# Antibody Fv variants against a molybdopterin synthase sulfur carrier subunit

The target was the molybdopterin synthase sulfur carrier subunit from Actinomycetes.

Target sequence: MTVQLTIRYFAAARAAAGTDEQIIAVEPGTTIAALVDRLGADKPELAKVLQRCSFLLDGVATRDRDTLLDGAGSVDVLPPFAGG

Starting Fv, numbered sequentially along each chain: VH: QVQLVESGGGVVRPGRSLRLSCAASGFTSSSYPMNWVRQAPGKGLEWVAYISSKGGRKYYRDSVKGRFTISRDDSKNTLYLQMNSLRTEDTAVYYCARYQLDSDSDGDGIIFRQVWGLGTTVTVSS VL: DIVMTQSPLSLSVTPGEPASISCRSSQSLLYGDVNSRLDWYLQKPGHSPQLLIYLALRRASGVPDRFSGSGSGTEYTLKISRVEAEDVGVYYCMQTEDYKTTFGQGTKLEIK

All structures and outcomes here were computed, not measured in an assay.

## 1. Light-chain R37F

For the light-chain R37F variant, predicted affinity rose sharply relative to the start. In CDR-L1, Arg37 had touched target Leu56 and hydrogen-bonded to the Gly59 backbone. Phe37 gave up that bond and lay against target Ser54, Leu56, Ala61 and Leu78, a largely nonpolar patch that probably suited a ring better than a charge. Nearby, light-chain Tyr31 and Asn35 gained hydrogen bonds to the target backbone. The change was carried forward.

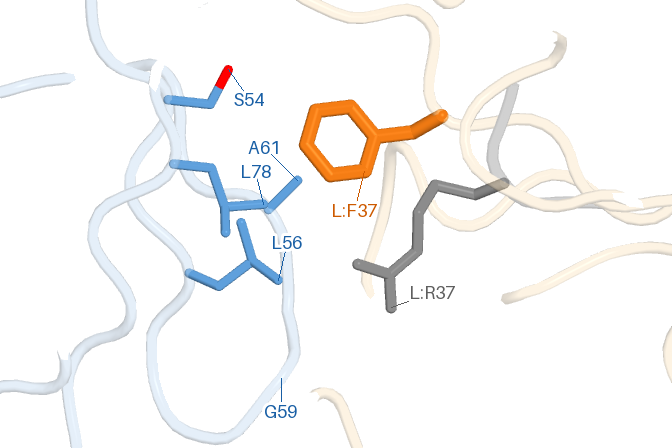
Light-chain R37F (old side chain gray, new orange) beside target Ser54, Leu56, Gly59, Ala61 and Leu78 (blue). The close-ups each come from a single predicted structure, whose polar contacts are dashed; some don't hold up in repeat predictions, and the text doesn't count them.

## 2. Heavy-chain S53N + light-chain V34P

The predicted outcome for S53N + V34P, against the best design so far, was a large loss. In CDR-H2, Asn53 traded serine's hydrogen bond to target Asp58 for contact with Gly73. In CDR-L1, Pro34 lost valine's contacts with target Arg52, Cys53 and Pro80, and light-chain Tyr31 lost its bonds to the target backbone. Proline may have distorted the loop, although either change could have been responsible.

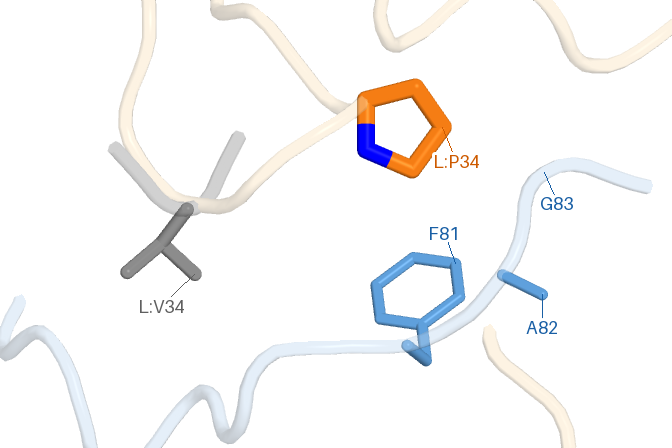
Light-chain V34P near target Phe81, Ala82 and Gly83, with the old binder laid onto the new pose.

## 3. Heavy-chain D102E + D108G + light-chain Y31L

When D102E + D108G + Y31L was applied, binding was expected to weaken. Light-chain Tyr31 had hydrogen-bonded to the backbone of target Phe55 and Thr62, whereas leucine, lacking a hydroxyl, only touched Ala61 and Arg63. In CDR-H3, Glu102 lost aspartate's salt bridge to target Arg8, while heavy-chain position 108 stayed peripheral. Either loss of polar contact could have mattered.

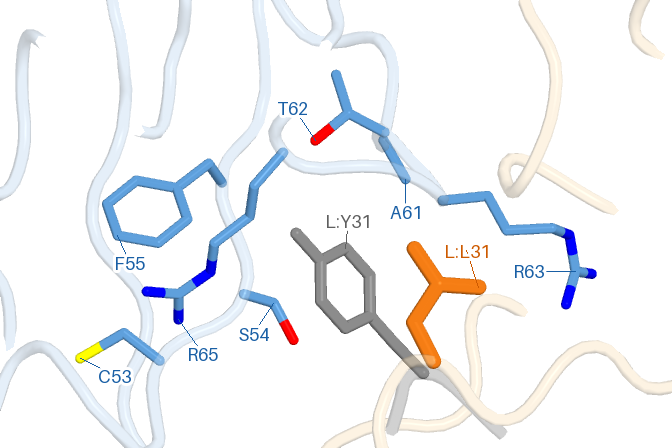
Light-chain Y31L beside target Phe55, Ala61, Thr62 and Arg63.

## 4. Light-chain V34I + E97L

For the binder carrying V34I + E97L, modelled association was favored over the best design so far. Ile34 still rested on target Arg52 and Pro80, though no longer on Cys53. In CDR-L3, Leu97 gave up glutamate's salt bridge to target Arg63 but stayed against that residue, perhaps suiting the hydrocarbon part of its side chain. The contacts did not clearly explain the gain. Both changes were carried forward.

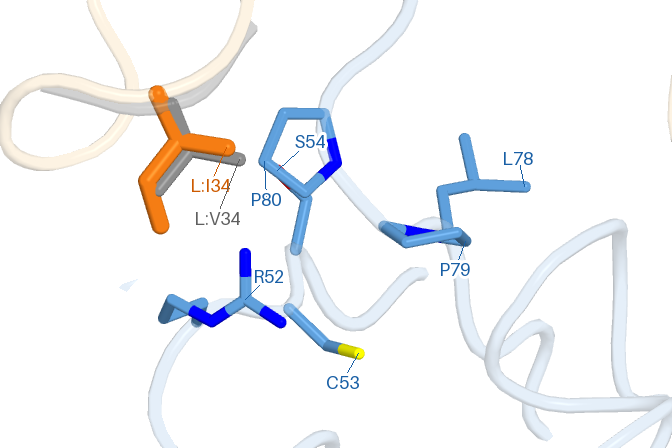
Light-chain V34I beside target Arg52, Cys53 and Pro80.

## 5. Light-chain F37Q + Y99L

After F37Q + Y99L, predicted affinity was far lower, and the binder could not be placed reliably. Phe37 had covered target Ser54, Leu56 and Ala61, while Tyr99 in CDR-L3 had only grazed target Val60. Replacing the Phe37 ring with a polar amide was therefore the likelier cause.

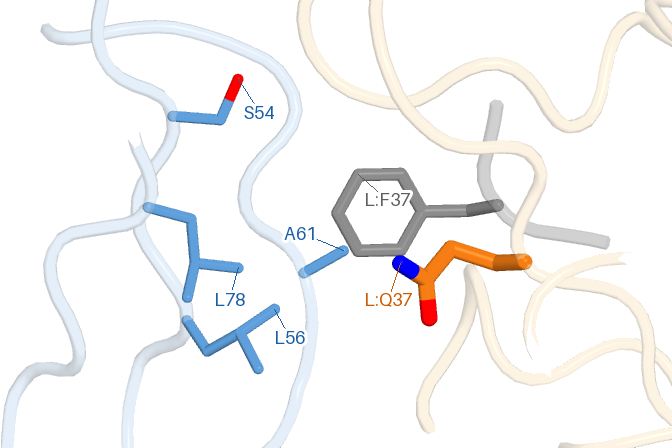
Light-chain F37Q with target Ser54, Leu56, Ala61 and Leu78.

## 6. Heavy-chain R57V + L101Y + light-chain L57Y

For the R57V + L101Y + L57Y variant, computed affinity rose relative to the best design so far. In CDR-H3, Tyr101 kept leucine's contacts with target Phe10 and Leu78 and exchanged Asp76 for Leu56, plausibly covering these hydrophobic strand residues better. Heavy-chain Gly109 also gained a backbone-to-backbone hydrogen bond with target Ala11.

In CDR-H2, Val57 stayed on target Gly71 but lost arginine's bond to the Asp70 backbone. In CDR-L2, Tyr57 touched target Gly83 as leucine had. No change could be credited alone, and all three were carried forward.

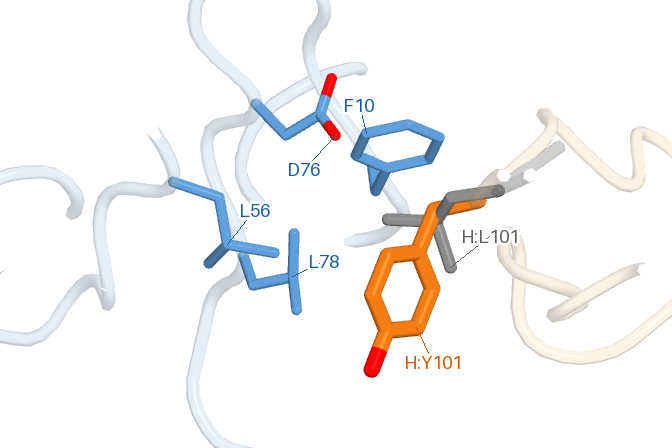
Heavy-chain L101Y beside target Phe10, Leu56, Asp76 and Leu78.

## 7. Heavy-chain K54R + light-chain Y31W

The modelled outcome for K54R + Y31W, against the best design so far, was a large loss. In CDR-H2, Arg54 reproduced lysine's contacts with target Gln4 and Gly73. Light-chain Trp31, however, retained only target Arg63 and lost tyrosine's backbone bonds, suggesting that the larger ring did not fit the same site.

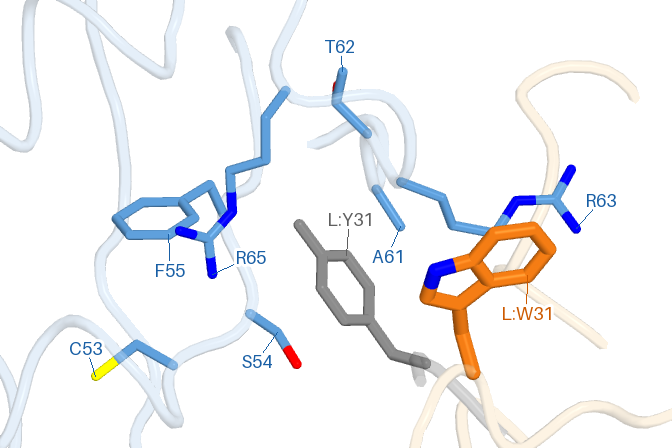
Light-chain Y31W beside target Phe55, Thr62 and Arg63.

## 8. Light-chain Y31V + F37H

With Y31V + F37H applied, binding was expected to weaken greatly. The short Val31 scarcely reached target Ser54, Ala61 and Thr62, and the more polar His37 kept target Ala61 but lost Ser54 and Leu56. New contacts elsewhere, including a salt bridge from heavy-chain Asp102 to target Arg8, apparently could not compensate.

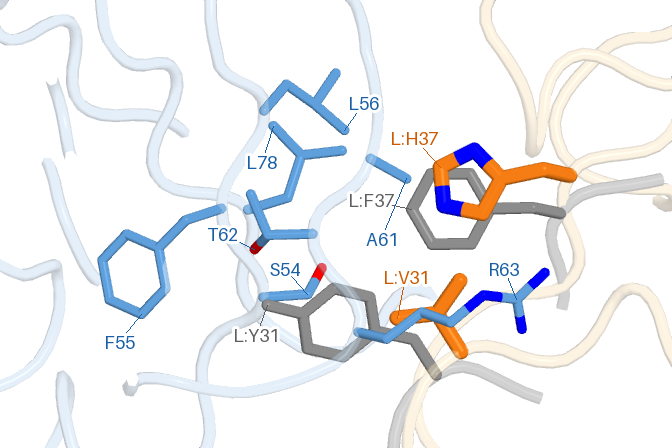
Light-chain Y31V + F37H beside target Ser54, Leu56, Ala61 and Thr62.

## 9. Heavy-chain S52G + light-chain I34G + N35I

For the binder carrying S52G + I34G + N35I, predicted association was strongly disfavored. In CDR-L1, Asn35 had hydrogen-bonded to target Ser54 and the backbone of Pro79 and Phe81; isoleucine offered only nonpolar contact with Leu78 and Phe81. Heavy-chain Gly52 nearly lost touch with target Asp58, and light-chain Gly34 left target Arg52. Lost bonds, thinner packing and looser loops may all have contributed.

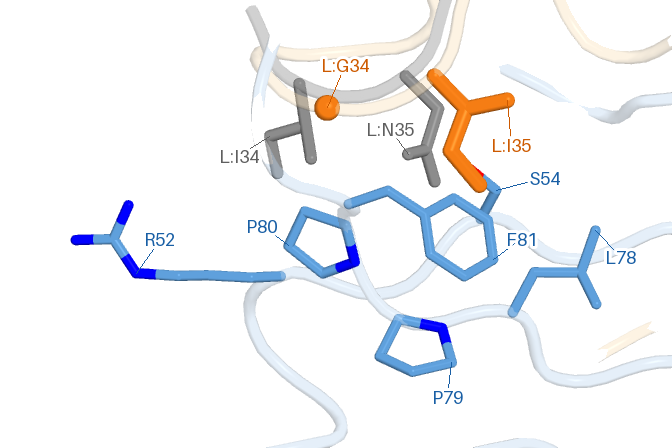
Light-chain I34G + N35I beside target Arg52, Ser54, Pro79, Pro80 and Phe81.

## 10. Heavy-chain D102E + light-chain Y31F + L97D

After D102E + Y31F + L97D, computed affinity was far lower. Without the hydroxyl, light-chain Phe31 lost the bonds to target Phe55 and Thr62 and touched only Arg63. Light-chain Asp97 replaced leucine's packing on that arginine with a salt bridge. Heavy-chain position 102 merely brushed target Phe10 before and after, which pointed to the light-chain changes.

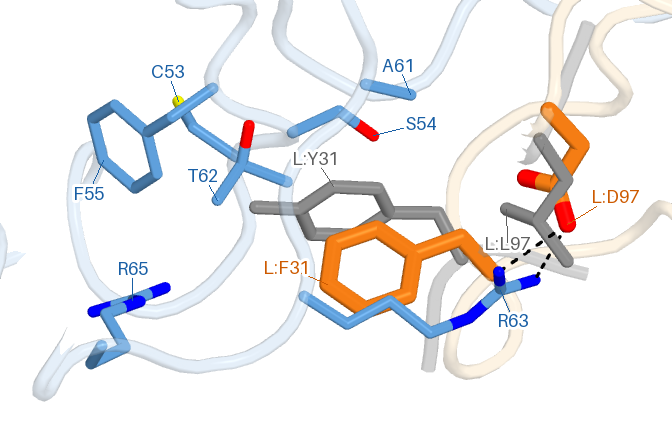
Light-chain Y31F + L97D beside target Phe55, Thr62 and Arg63.

## 11. Heavy-chain P33N + light-chain Y31M

For the P33N + Y31M variant, predicted affinity fell steeply. Light-chain Met31 preserved tyrosine's packing and bonded to target Ser54 through its own backbone, but lost the bonds to Phe55 and Thr62. In CDR-H1, Asn33 bonded to the backbone of target Asp58, where proline had rested, while heavy-chain Tyr50, Ser52 and Ser53 each lost an interaction with that aspartate. Either disturbance could have explained the fall.

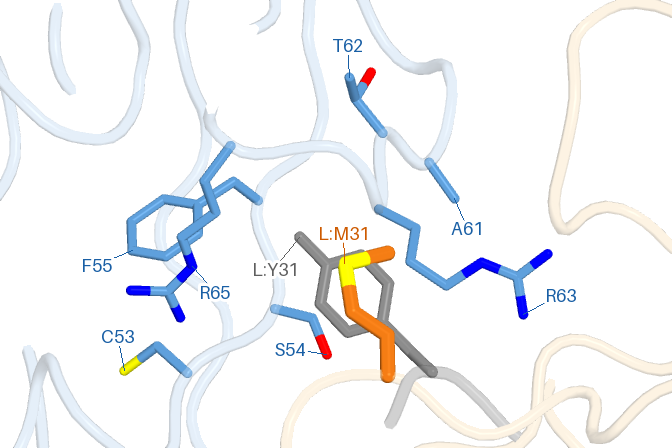
Light-chain Y31M beside target Ser54, Phe55, Ala61, Thr62 and Arg63.

## 12. Heavy-chain S103D + light-chain Y31F + N35Y

The computed outcome for S103D + Y31F + N35Y was a large loss, and the binder shifted on the target. In CDR-H3, Asp103 replaced a marginal serine and formed a salt bridge with target Arg14, but approached the like charge of Asp20. Light-chain Phe31 packed broadly without tyrosine's hydrogen bonds, and Tyr35 kept only asparagine's bond to target Pro79. Packing seemingly did not make up for the missing bonds.

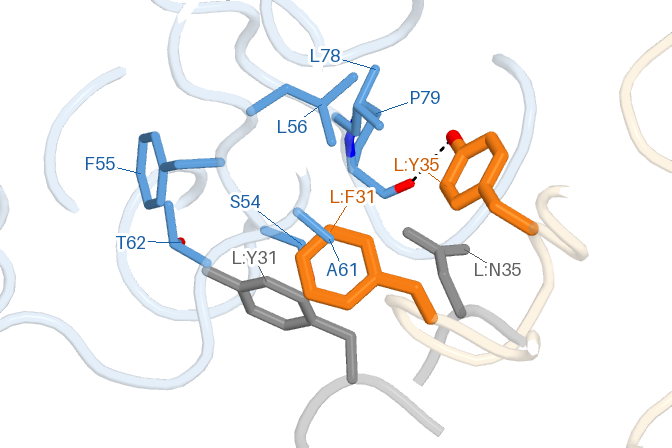
Light-chain Y31F + N35Y beside target Ser54, Phe55, Thr62, Leu78 and Pro79.

## 13. Heavy-chain D102E + light-chain F37R + Y57S

When D102E + F37R + Y57S was applied, binding was expected to weaken severely, and no reliable complex emerged. Heavy-chain Asp102 had been marginal, and light-chain Tyr57 had touched target Gly83. Returning arginine to the nonpolar patch around target Leu56 was the leading suspect, given the isolated comparison in design 1.

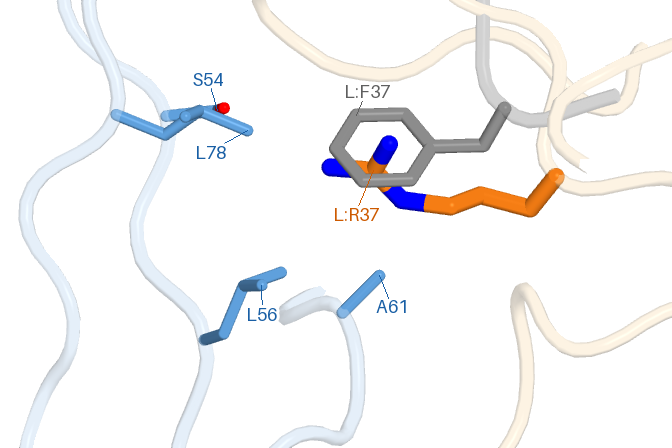
Light-chain F37R with target Ser54, Leu56, Ala61 and Leu78.

## 14. Heavy-chain V57I

For the binder carrying V57I, modelled association was on par with the best design so far. Both side chains lay against target Gly71, so the extra carbon seemed to add nothing at this loop. Valine was retained.

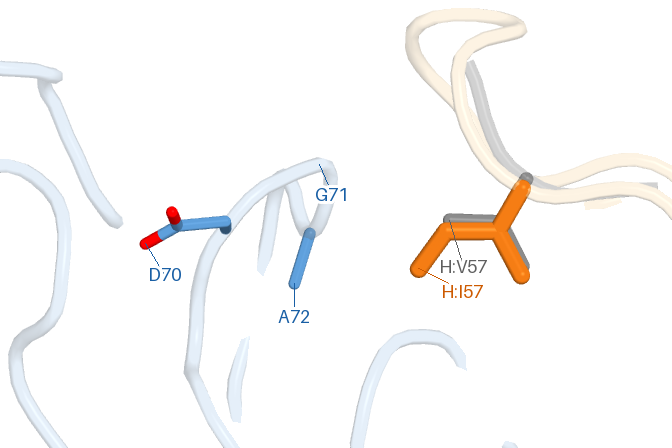
Heavy-chain V57I beside target Asp70, Gly71 and Ala72.

## 15. Heavy-chain P33H

After P33H, predicted affinity was about the same. His33 kept proline's contact with target Asp58 and added a hydrogen bond to its backbone, but the backbone of heavy-chain Ser53 lost its bond to the same residue. The effects may have cancelled, and proline was retained.

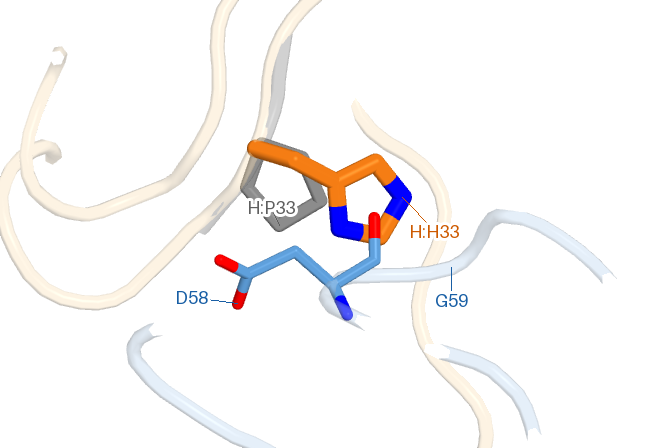
Heavy-chain P33H beside target Asp58 and Gly59.

## 16. Light-chain L97D

For the L97D variant, computed affinity fell relative to the best design so far. Asp97 formed a salt bridge with target Arg63 in place of leucine's nonpolar contact. The charge pair may not have repaid the cost of shedding water, a reading consistent with glutamate's replacement in design 4.

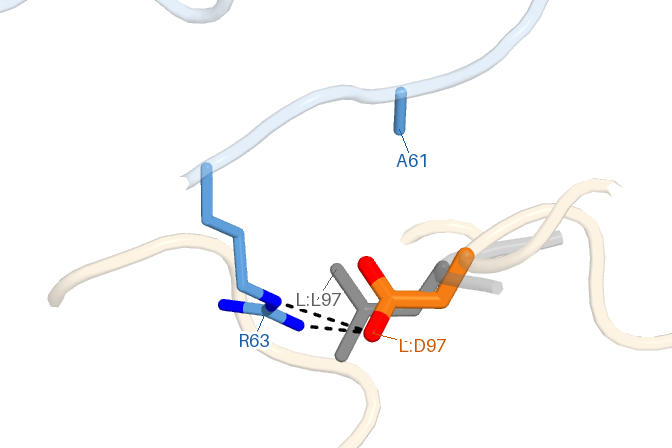
Light-chain L97D beside target Ala61 and Arg63.

## The best design

Design 6 ranked best overall, with predicted binding far better than the start. It combined heavy-chain R57V + L101Y with light-chain V34I + R37F + L57Y + E97L.

Final sequence: VH: QVQLVESGGGVVRPGRSLRLSCAASGFTSSSYPMNWVRQAPGKGLEWVAYISSKGGVKYYRDSVKGRFTISRDDSKNTLYLQMNSLRTEDTAVYYCARYQYDSDSDGDGIIFRQVWGLGTTVTVSS VL: DIVMTQSPLSLSVTPGEPASISCRSSQSLLYGDINSFLDWYLQKPGHSPQLLIYLAYRRASGVPDRFSGSGSGTEYTLKISRVEAEDVGVYYCMQTLDYKTTFGQGTKLEIK

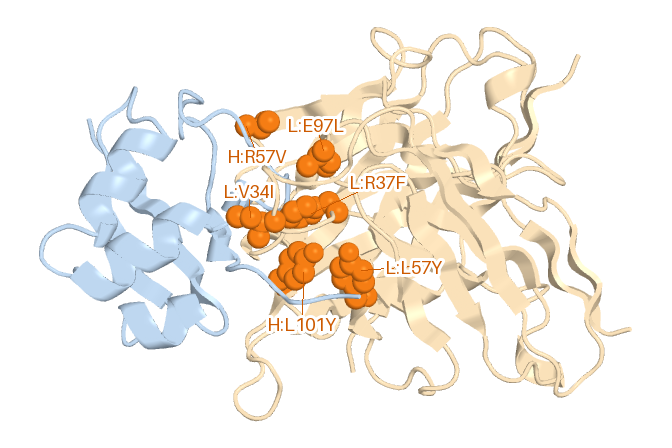
The final complex, with the target pale blue, the binder pale orange and side chains that differ from the start as orange spheres.

## What the predictions favored

The clearest preferences lay in light-chain CDR-L1: phenylalanine at 37 over target Leu56 and Ala61, tyrosine at 31 bonding to the backbone of target Phe55 and Thr62, asparagine at 35 bonding to target Ser54, Pro79 and Phe81, and a branched hydrophobic residue at 34. Of these, only position 37 was tested alone. Light-chain position 97 favored leucine over aspartate beside target Arg63.

On the heavy chain, the favored design set the large side chains of Tyr101 and Ile110 against target Phe10 and Leu78, while heavy-chain Tyr50 and Ser53 hydrogen-bonded to target Asp58. Heavy-chain position 33 tolerated proline or histidine, and 57 valine or isoleucine.

The predictions argued against polar or charged residues at light-chain 37, replacing light-chain Tyr31 or Asn35, proline or glycine at light-chain 34, and trading nonpolar contact with target Arg63 for a salt bridge.